# A helical minibinder against the toxin RelE

Target, addiction module toxin RelE: MSEASGYKPIVWVASTKRDLKEMPEDIQDEVGYALEQVQRGETPDSAEPLHGKLSGVFEIKADDEDGATYRTIYTTKIGDVIYALDAFKKKSKTGLSTPKTDLDRVEQRLKWAREHHAKQK

Starting binder, 72 residues: ERREERIRELRRAMARVRREMLFGEEEQEELERLRRSGSSASSRDVLFYVKAMSAAYAARLEELRRELERLQ

A model of the two together, with the target as the first chain:
Amino acid sequence: MSEASGYKPIVWVASTKRDLKEMPEDIQDEVGYALEQVQRGETPDSAEPLHGKLSGVFEIKADDEDGATYRTIYTTKIGDVIYALDAFKKKSKTGLSTPKTDLDRVEQRLKWAREHHAKQK
Amino acid sequence: ERREERIRELRRAMARVRREMLFGEEEQEELERLRRSGSSASSRDVLFYVKAMSAAYAARLEELRRELERLQ
């Protein structure tokens, strides 16, 4: 039997792993299912691409039964790993787009991921 | 009937393994140790450690997935 060596590893940026662990278990399981697909080189149905200066970054959306949306942000475009950039609860009750402060945080973490990868050489 | 019950058991087991792969305490403790070192070498060590720990959990997931596929 061959080894299951085809899974891309996840590098958790900043507090992302802890933030996801603090989410409801249903959300953790849904995100875990999606991230396993990413580890195998697939794009989950729950993932949508971001645009502009976050091109190449994806967000996984998971909803709880109260209508709250949880986002897990990742990219596979840096090296041979998955950088898990952010995980947060979107508190918008009106369905507004992702707040600017969340997008700025993701952009900062994306810059960190690029620098981290560059240091591997 | 028994097949359906086994399928549910396998799906729950896979979710449990995914949770351990993503959030296990051993991985957290090692990452904290590497982060405290604070150098570019520690960034490389973090990547190596993540790959090593992930391989064991990935192998178990593949075993469970193959069993699940045989039942479907």

The site on RelE spans its N-terminal segment, a strand from Ile10 to Trp12, and a helical surface running from Lys17 to Arg40. All structures and outcomes here are computed predictions, unverified by measurement.

## Binder helices 1 and 3

The first variant has aspartate in place of Leu22, in helix 1. The starting design has no reliable placement on RelE, so its contacts are unknown. With this substitution, the modelled complex seems more loosely bound. The placement stays uncertain, leaving no contacts to explain why.

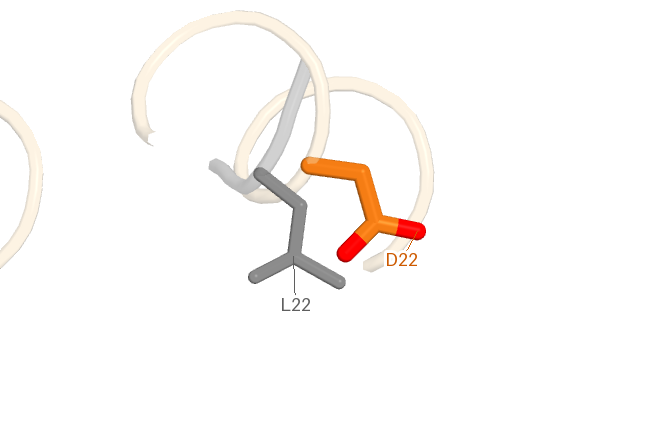
Aspartate in place of binder Leu22, old side chain gray and new orange, with no target residue (blue in other close-ups) near enough to draw. Dashes in these pictures mark polar contacts in a single prediction; the discussion ignores those that don't recur across predictions.

Next comes valine in place of Leu61, in helix 3, whose contacts are also unknown. Edited this way, the binder is predicted to bind less strongly. Again no dependable placement emerges, though valine's lower helix propensity may contribute.

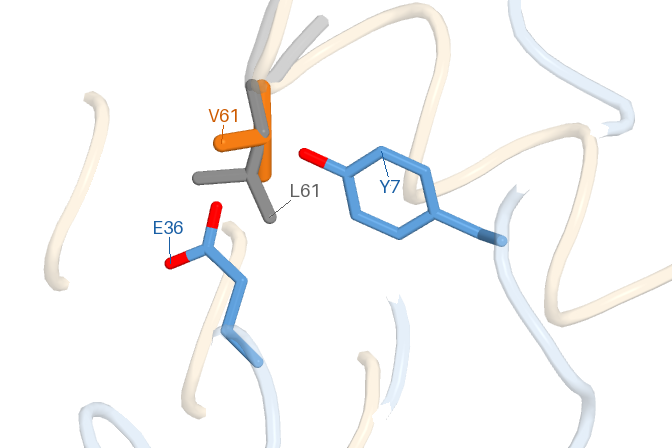
Valine in place of binder Leu61, with target Tyr7 and Glu36.

Proline in place of Arg19 is paired with tyrosine in place of Leu22, neither with known partners. Versus the starting design, this variant is predicted to be the weaker binder. It too lacks a clear placement, and proline may disrupt helix 1.

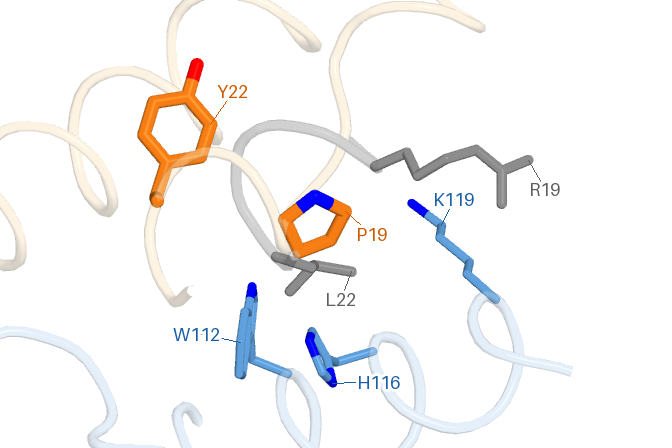
Proline and tyrosine in place of binder Arg19 and Leu22, with target Trp112, His116 and Lys119.

Another variant of the starting design has glutamate in place of Gln28, in helix 2, and proline in place of Arg66, in helix 3. The predicted interaction benefits, making this the best design so far. The binder now sits in a defined position, its Glu28 forming a salt bridge with target Lys17 and its Pro66 making no lasting contact. Charge pairing is a plausible cause, but neither substitution is tested alone. Both carry forward.

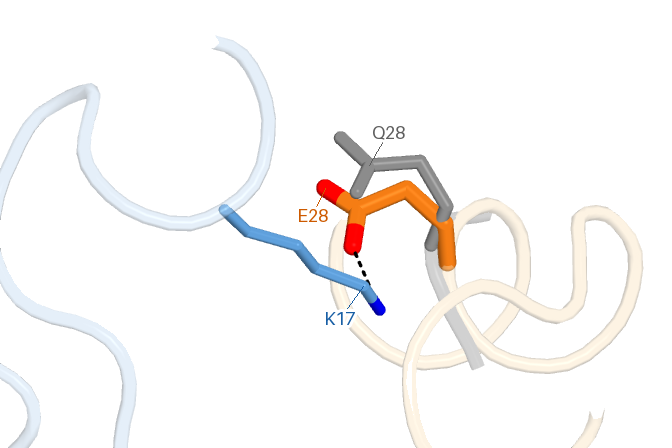
Glutamate in place of binder Gln28, with target Lys17.

## The target's helical face and Trp12

Next are tyrosine in place of Arg19, glutamine in place of Phe23 and alanine in place of Ser43. Binder Arg19 forms salt bridges with target Glu25 and Asp29, Phe23 lies against target Lys17, Leu20, Lys21 and Gln28, and Ser43 grazes target His116 and Gln120. With these substitutions, the modelled complex seems far more loosely bound. Its defined placement is lost, perhaps because charge pairing and aromatic packing disappear together.

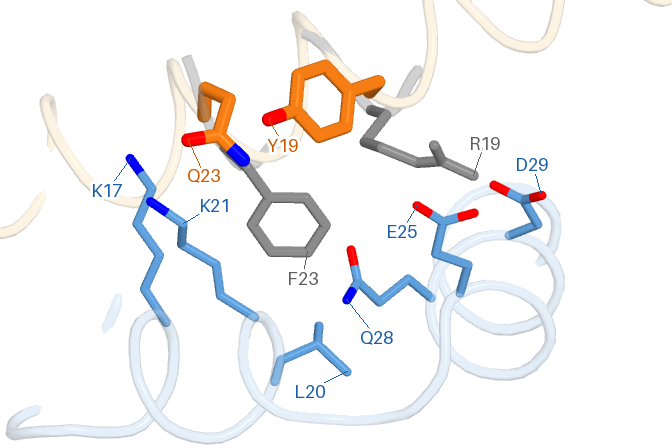
Tyrosine and glutamine in place of binder Arg19 and Phe23, with target Leu20, Lys21, Glu25 and Asp29.

Leucine in place of that same Phe23 comes with glutamine in place of Arg65, which hydrogen-bonds to target Tyr7 and pairs with target Glu36 beside the like-charged Arg40. So edited, the binder is expected to bind far less strongly. It cannot be placed reliably. Leucine may cover less surface than the ring, and glutamine cannot form a salt bridge; either could matter.

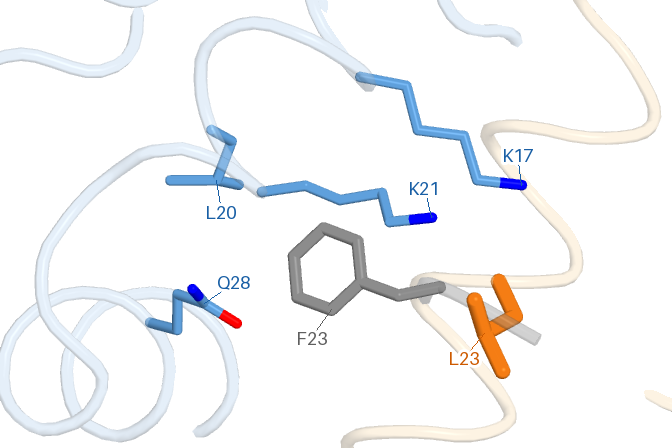
Leucine in place of binder Phe23, with target Lys17, Leu20, Lys21 and Gln28.

The next variant has phenylalanine in place of Leu22 and methionine in place of both Ser54 and Ala55. Binder Leu22 rests on target Trp12 and Leu35, with a backbone hydrogen bond to Lys17. Binder Ser54 skims target Pro9 and Gln39, while binder Ala55 has no steady partner. Versus the best design so far, this is predicted to be much the stronger binder, and all three substitutions carry forward.

Binder Phe22 reaches target Ile10, Trp12, Gly32, Leu35, Glu36 and Gln39. Binder Met54 covers target Tyr7 and Pro9, Met55 meets target Ser5, and Glu62 settles against target Tyr7. Binder Met21, Phe23 and Val50 lose their packing with target Gln39, Lys17 and Pro9, respectively. The larger side chains probably fill space between strand and helix and along the N-terminal segment, though their shares cannot be separated.

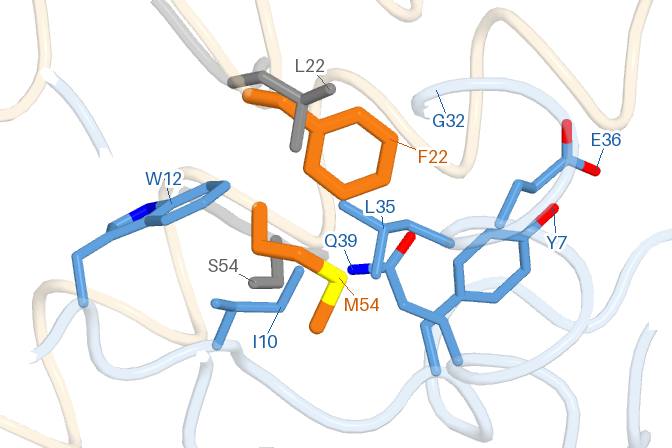
Phenylalanine and methionine in place of binder Leu22 and Ser54, with target Tyr7, Ile10, Trp12 and Leu35.

## Target Pro9 and the interface rim

Glutamate in place of Met54 alters the residue covering target Tyr7 and Pro9, while methionine in place of Ala59 enlarges one that grazes target Ala4. The predicted interaction suffers greatly. Neither new side chain holds a contact, suggesting that a charge is poorly accommodated against those rings, although Met59 may also contribute.

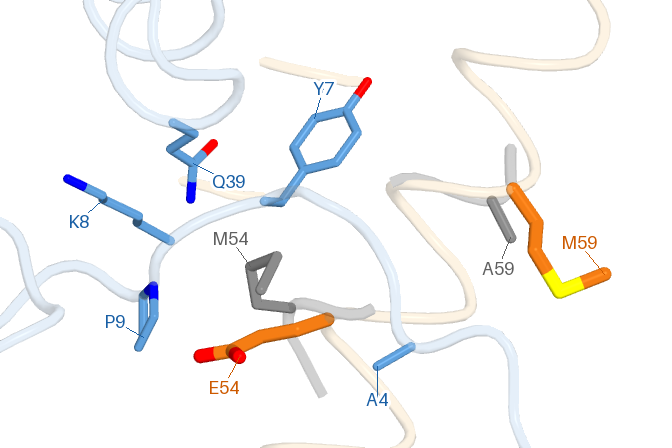
Glutamate and methionine in place of binder Met54 and Ala59, with target Ala4, Tyr7, Pro9 and Gln39.

Next come asparagine in place of Met21, histidine in place of Ser43 and tyrosine in place of Pro66. Binder Met21 and Ser43 only brush target Gln39 and Gln120, respectively, and Pro66 has no steady partner. With these substitutions, the modelled complex seems far more loosely bound. Its placement becomes uncertain, which such light contacts do not explain.

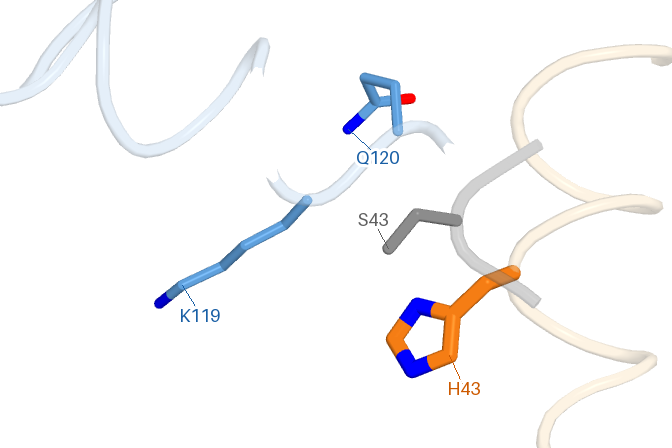
Histidine in place of binder Ser43, with target Lys119 and Gln120.

## The target's acidic residues and C-terminal edge

This variant has glutamate in place of Arg19, glutamine in place of Met54 and isoleucine in place of Glu63. Binder Arg19 pairs with target Glu25 and Asp29, Met54 covers target Tyr7 and Pro9, and Glu63 holds no contact. Against the best design so far, it is predicted to be much the weaker binder. No reliable placement remains. Repulsion between Glu19 and the target's acids is a likely cause, though it is not isolated.

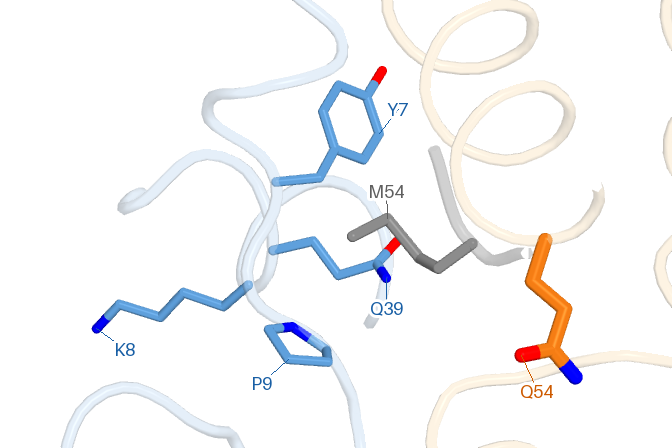
Glutamine in place of binder Met54, with target Tyr7, Lys8, Pro9 and Gln39.

Isoleucine in place of Glu63 recurs alongside isoleucine in place of Arg18, which lies along target Gly32, Tyr33 and Glu36 and forms a salt bridge with the last. The predicted interaction suffers. Binder Ile18 keeps the packing but loses the bridge, a possible cause. Helix 1 gains contacts with target Asp29 and Tyr33, while helix 3 loses packing with target Ala4 and Ser5 and a hydrogen bond to Tyr7.

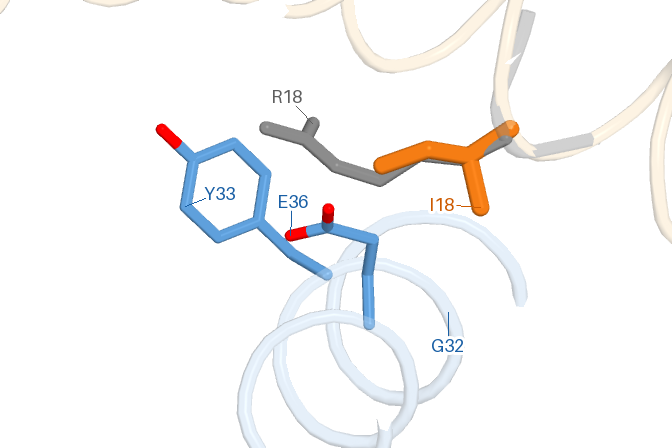
Isoleucine in place of binder Arg18, with target Gly32, Tyr33 and Glu36.

Asparagine in place of Ser43 changes a residue that grazes target Gln120. Edited this way, the binder is expected to bind about as strongly, and the substitution is not kept. Binder Asn43 makes no lasting contact, so little is probably at stake in this exchange.

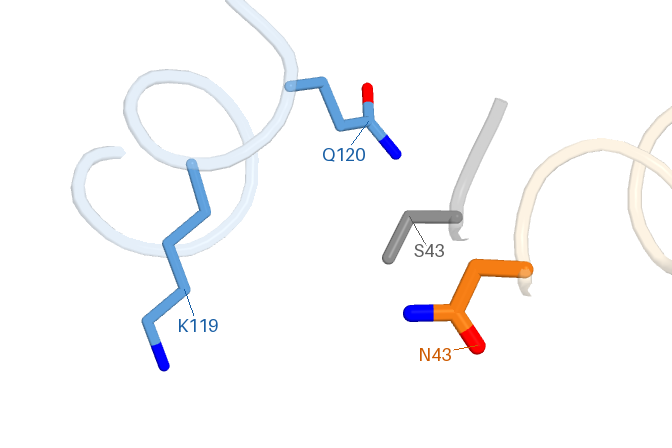
Asparagine in place of binder Ser43, with target Lys119 and Gln120.

Leucine in place of Ala15, which skims target Asp29, accompanies methionine in place of Arg19, the partner of target Glu25 and Asp29. With this pair, the modelled complex seems far more loosely bound. It has no clear placement. Methionine keeps much of arginine's length without its charge, which suggests that the charge matters, although Leu15 could also crowd the target.

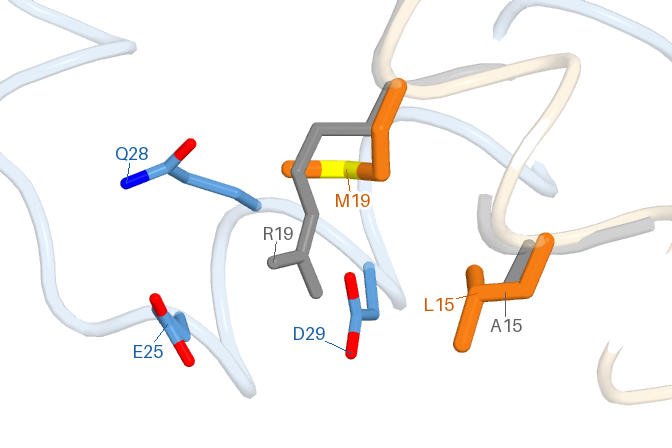
Leucine and methionine in place of binder Ala15 and Arg19, with target Glu25, Gln28 and Asp29.

## The target's strand and its flanks

Next are glutamate in place of Arg44, tryptophan in place of Met54 and tyrosine in place of Met55. Binder Arg44 has no steady partner, Met54 covers target Tyr7 and Pro9, and Met55 meets target Ser5. So edited, the binder is predicted to bind less strongly. Binder Trp54 leaves target Tyr7 and lies against Pro9, Ile10 and Gln39. Binder Tyr55 keeps target Ser5, Glu44 holds no contact, and Glu28 loses its bridge to target Lys17. The bulkier rings may nudge the binder out of register.

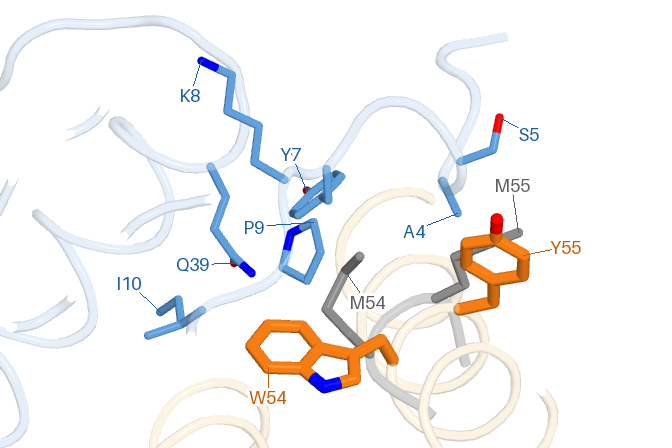
Tryptophan and tyrosine in place of binder Met54 and Met55, with target Ser5, Tyr7, Pro9, Ile10 and Gln39.

Another variant has tryptophan in place of Phe22, glutamate in place of Phe23 and asparagine in place of Val50. Binder Phe22 sits between the target's strand and helix, Phe23 touches target Trp12, Leu20, Lys21 and Gln28, and Val50 brushes target Ile10. Versus the best design so far, this is predicted to be much the weaker binder. Its placement is unresolved. Tryptophan may be too large, and glutamate may be ill suited to the nonpolar surface of target Trp12 and Leu20.

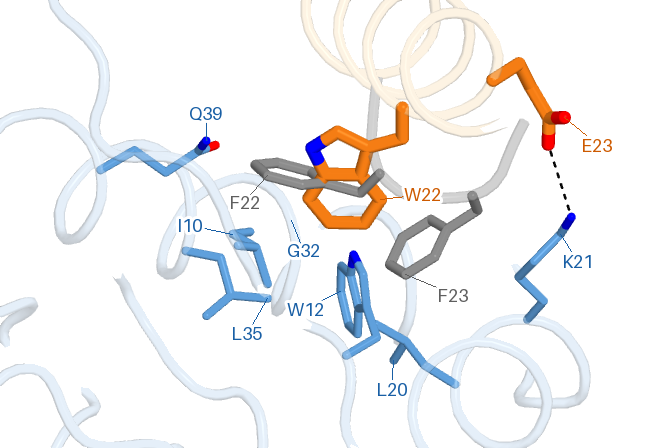
Tryptophan and glutamate in place of binder Phe22 and Phe23, with target Ile10, Trp12, Leu20 and Leu35.

Glutamine in place of Met54, the residue over target Tyr7 and Pro9, now appears alone. The predicted interaction benefits, and the substitution carries forward. Binder Gln54 stays against target Pro9 and hydrogen-bonds to target Gln39 and the backbone of Ile10. Binder Lys51 gains packing with target Pro9, and Met55 with target Ala4. A neutral amide of similar length probably satisfies polar groups that methionine cannot. This also points toward Glu19, or possibly Ile63, as the liability in the earlier variant containing Gln54.

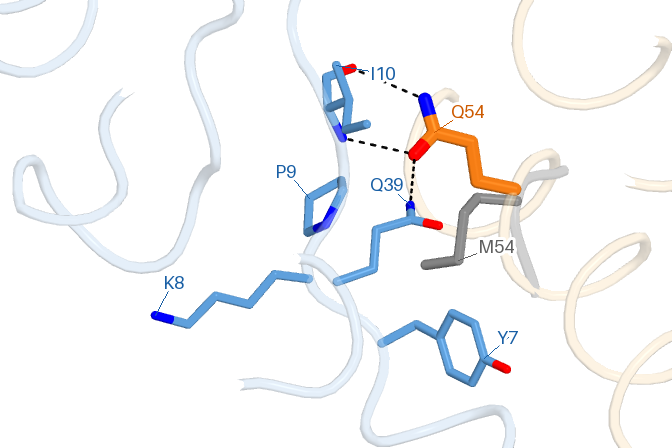
Glutamine in place of binder Met54, with target Tyr7, Pro9, Ile10 and Gln39.

Next come threonine in place of Arg18, glutamine in place of Gly24 and phenylalanine in place of Ala58. Binder Arg18 pairs with target Glu36, the loop residue Gly24 makes a backbone hydrogen bond to target Lys17, and Ala58 rests on target Ala4 and Tyr7. With these substitutions, the modelled complex seems more loosely bound. Binder Thr18 trades the salt bridge for a hydrogen bond to the backbone of target Tyr33, Gln24 loses contact, and Phe58 keeps alanine's partners. The binder shifts, gaining contacts at target Asp29 and Tyr33 but losing some at Pro9 and Val81. Helix 1 made the same gains with Ile18, so Arg18 may help set the binder's orientation.

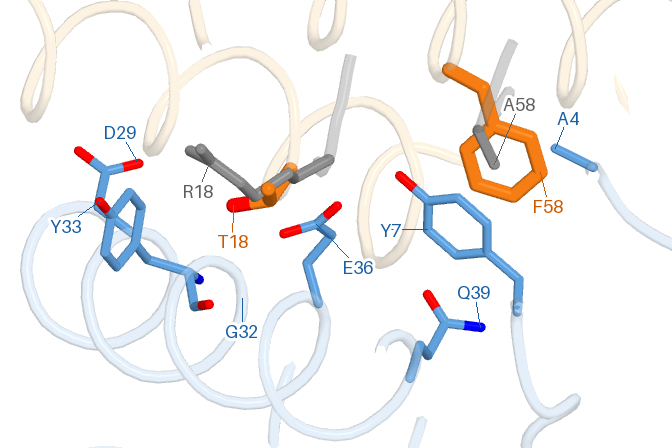
Threonine and phenylalanine in place of binder Arg18 and Ala58, with target Ala4, Tyr7, Tyr33 and Glu36.

## The whole interface

Best design overall: ERREERIRELRRAMARVRREMFFGEEEEEELERLRRSGSSASSRDVLFYVKAMQMAYAARLEELRPELERLQ

It differs from the start by Phe22, Glu28, Gln54, Met55 and Pro66. It is predicted to bind far better, with moderate confidence in the modelled interface.

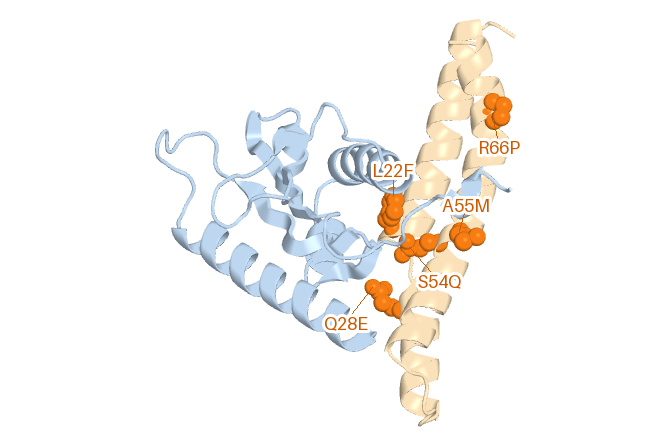
The final complex, target pale blue and binder pale orange, with side chains that differ from the start as orange spheres.

The predictions favor an aromatic core, with binder Phe22 between target Trp12 and Leu35 and binder Phe23 against target Leu20 and Lys21. Around it they favor complementary charges: binder Arg19 for target Glu25 and Asp29, binder Arg18 and Arg65 for target Glu36, and binder Glu25 and Glu28 for target Lys21 and Lys17, respectively. Along helix 3, they favor methionine at 55 against target Ala4 and Ser5, and a neutral hydrogen-bonding glutamine at 54, the only gain traced to a single substitution.

The cautions rest mostly on combined substitutions. The predictions disfavor removing the binder's salt-bridging arginines, replacing Phe23, shortening Leu61 to valine, putting acids at 19, 22, 23 or 54, and introducing tryptophan at 22 or 54.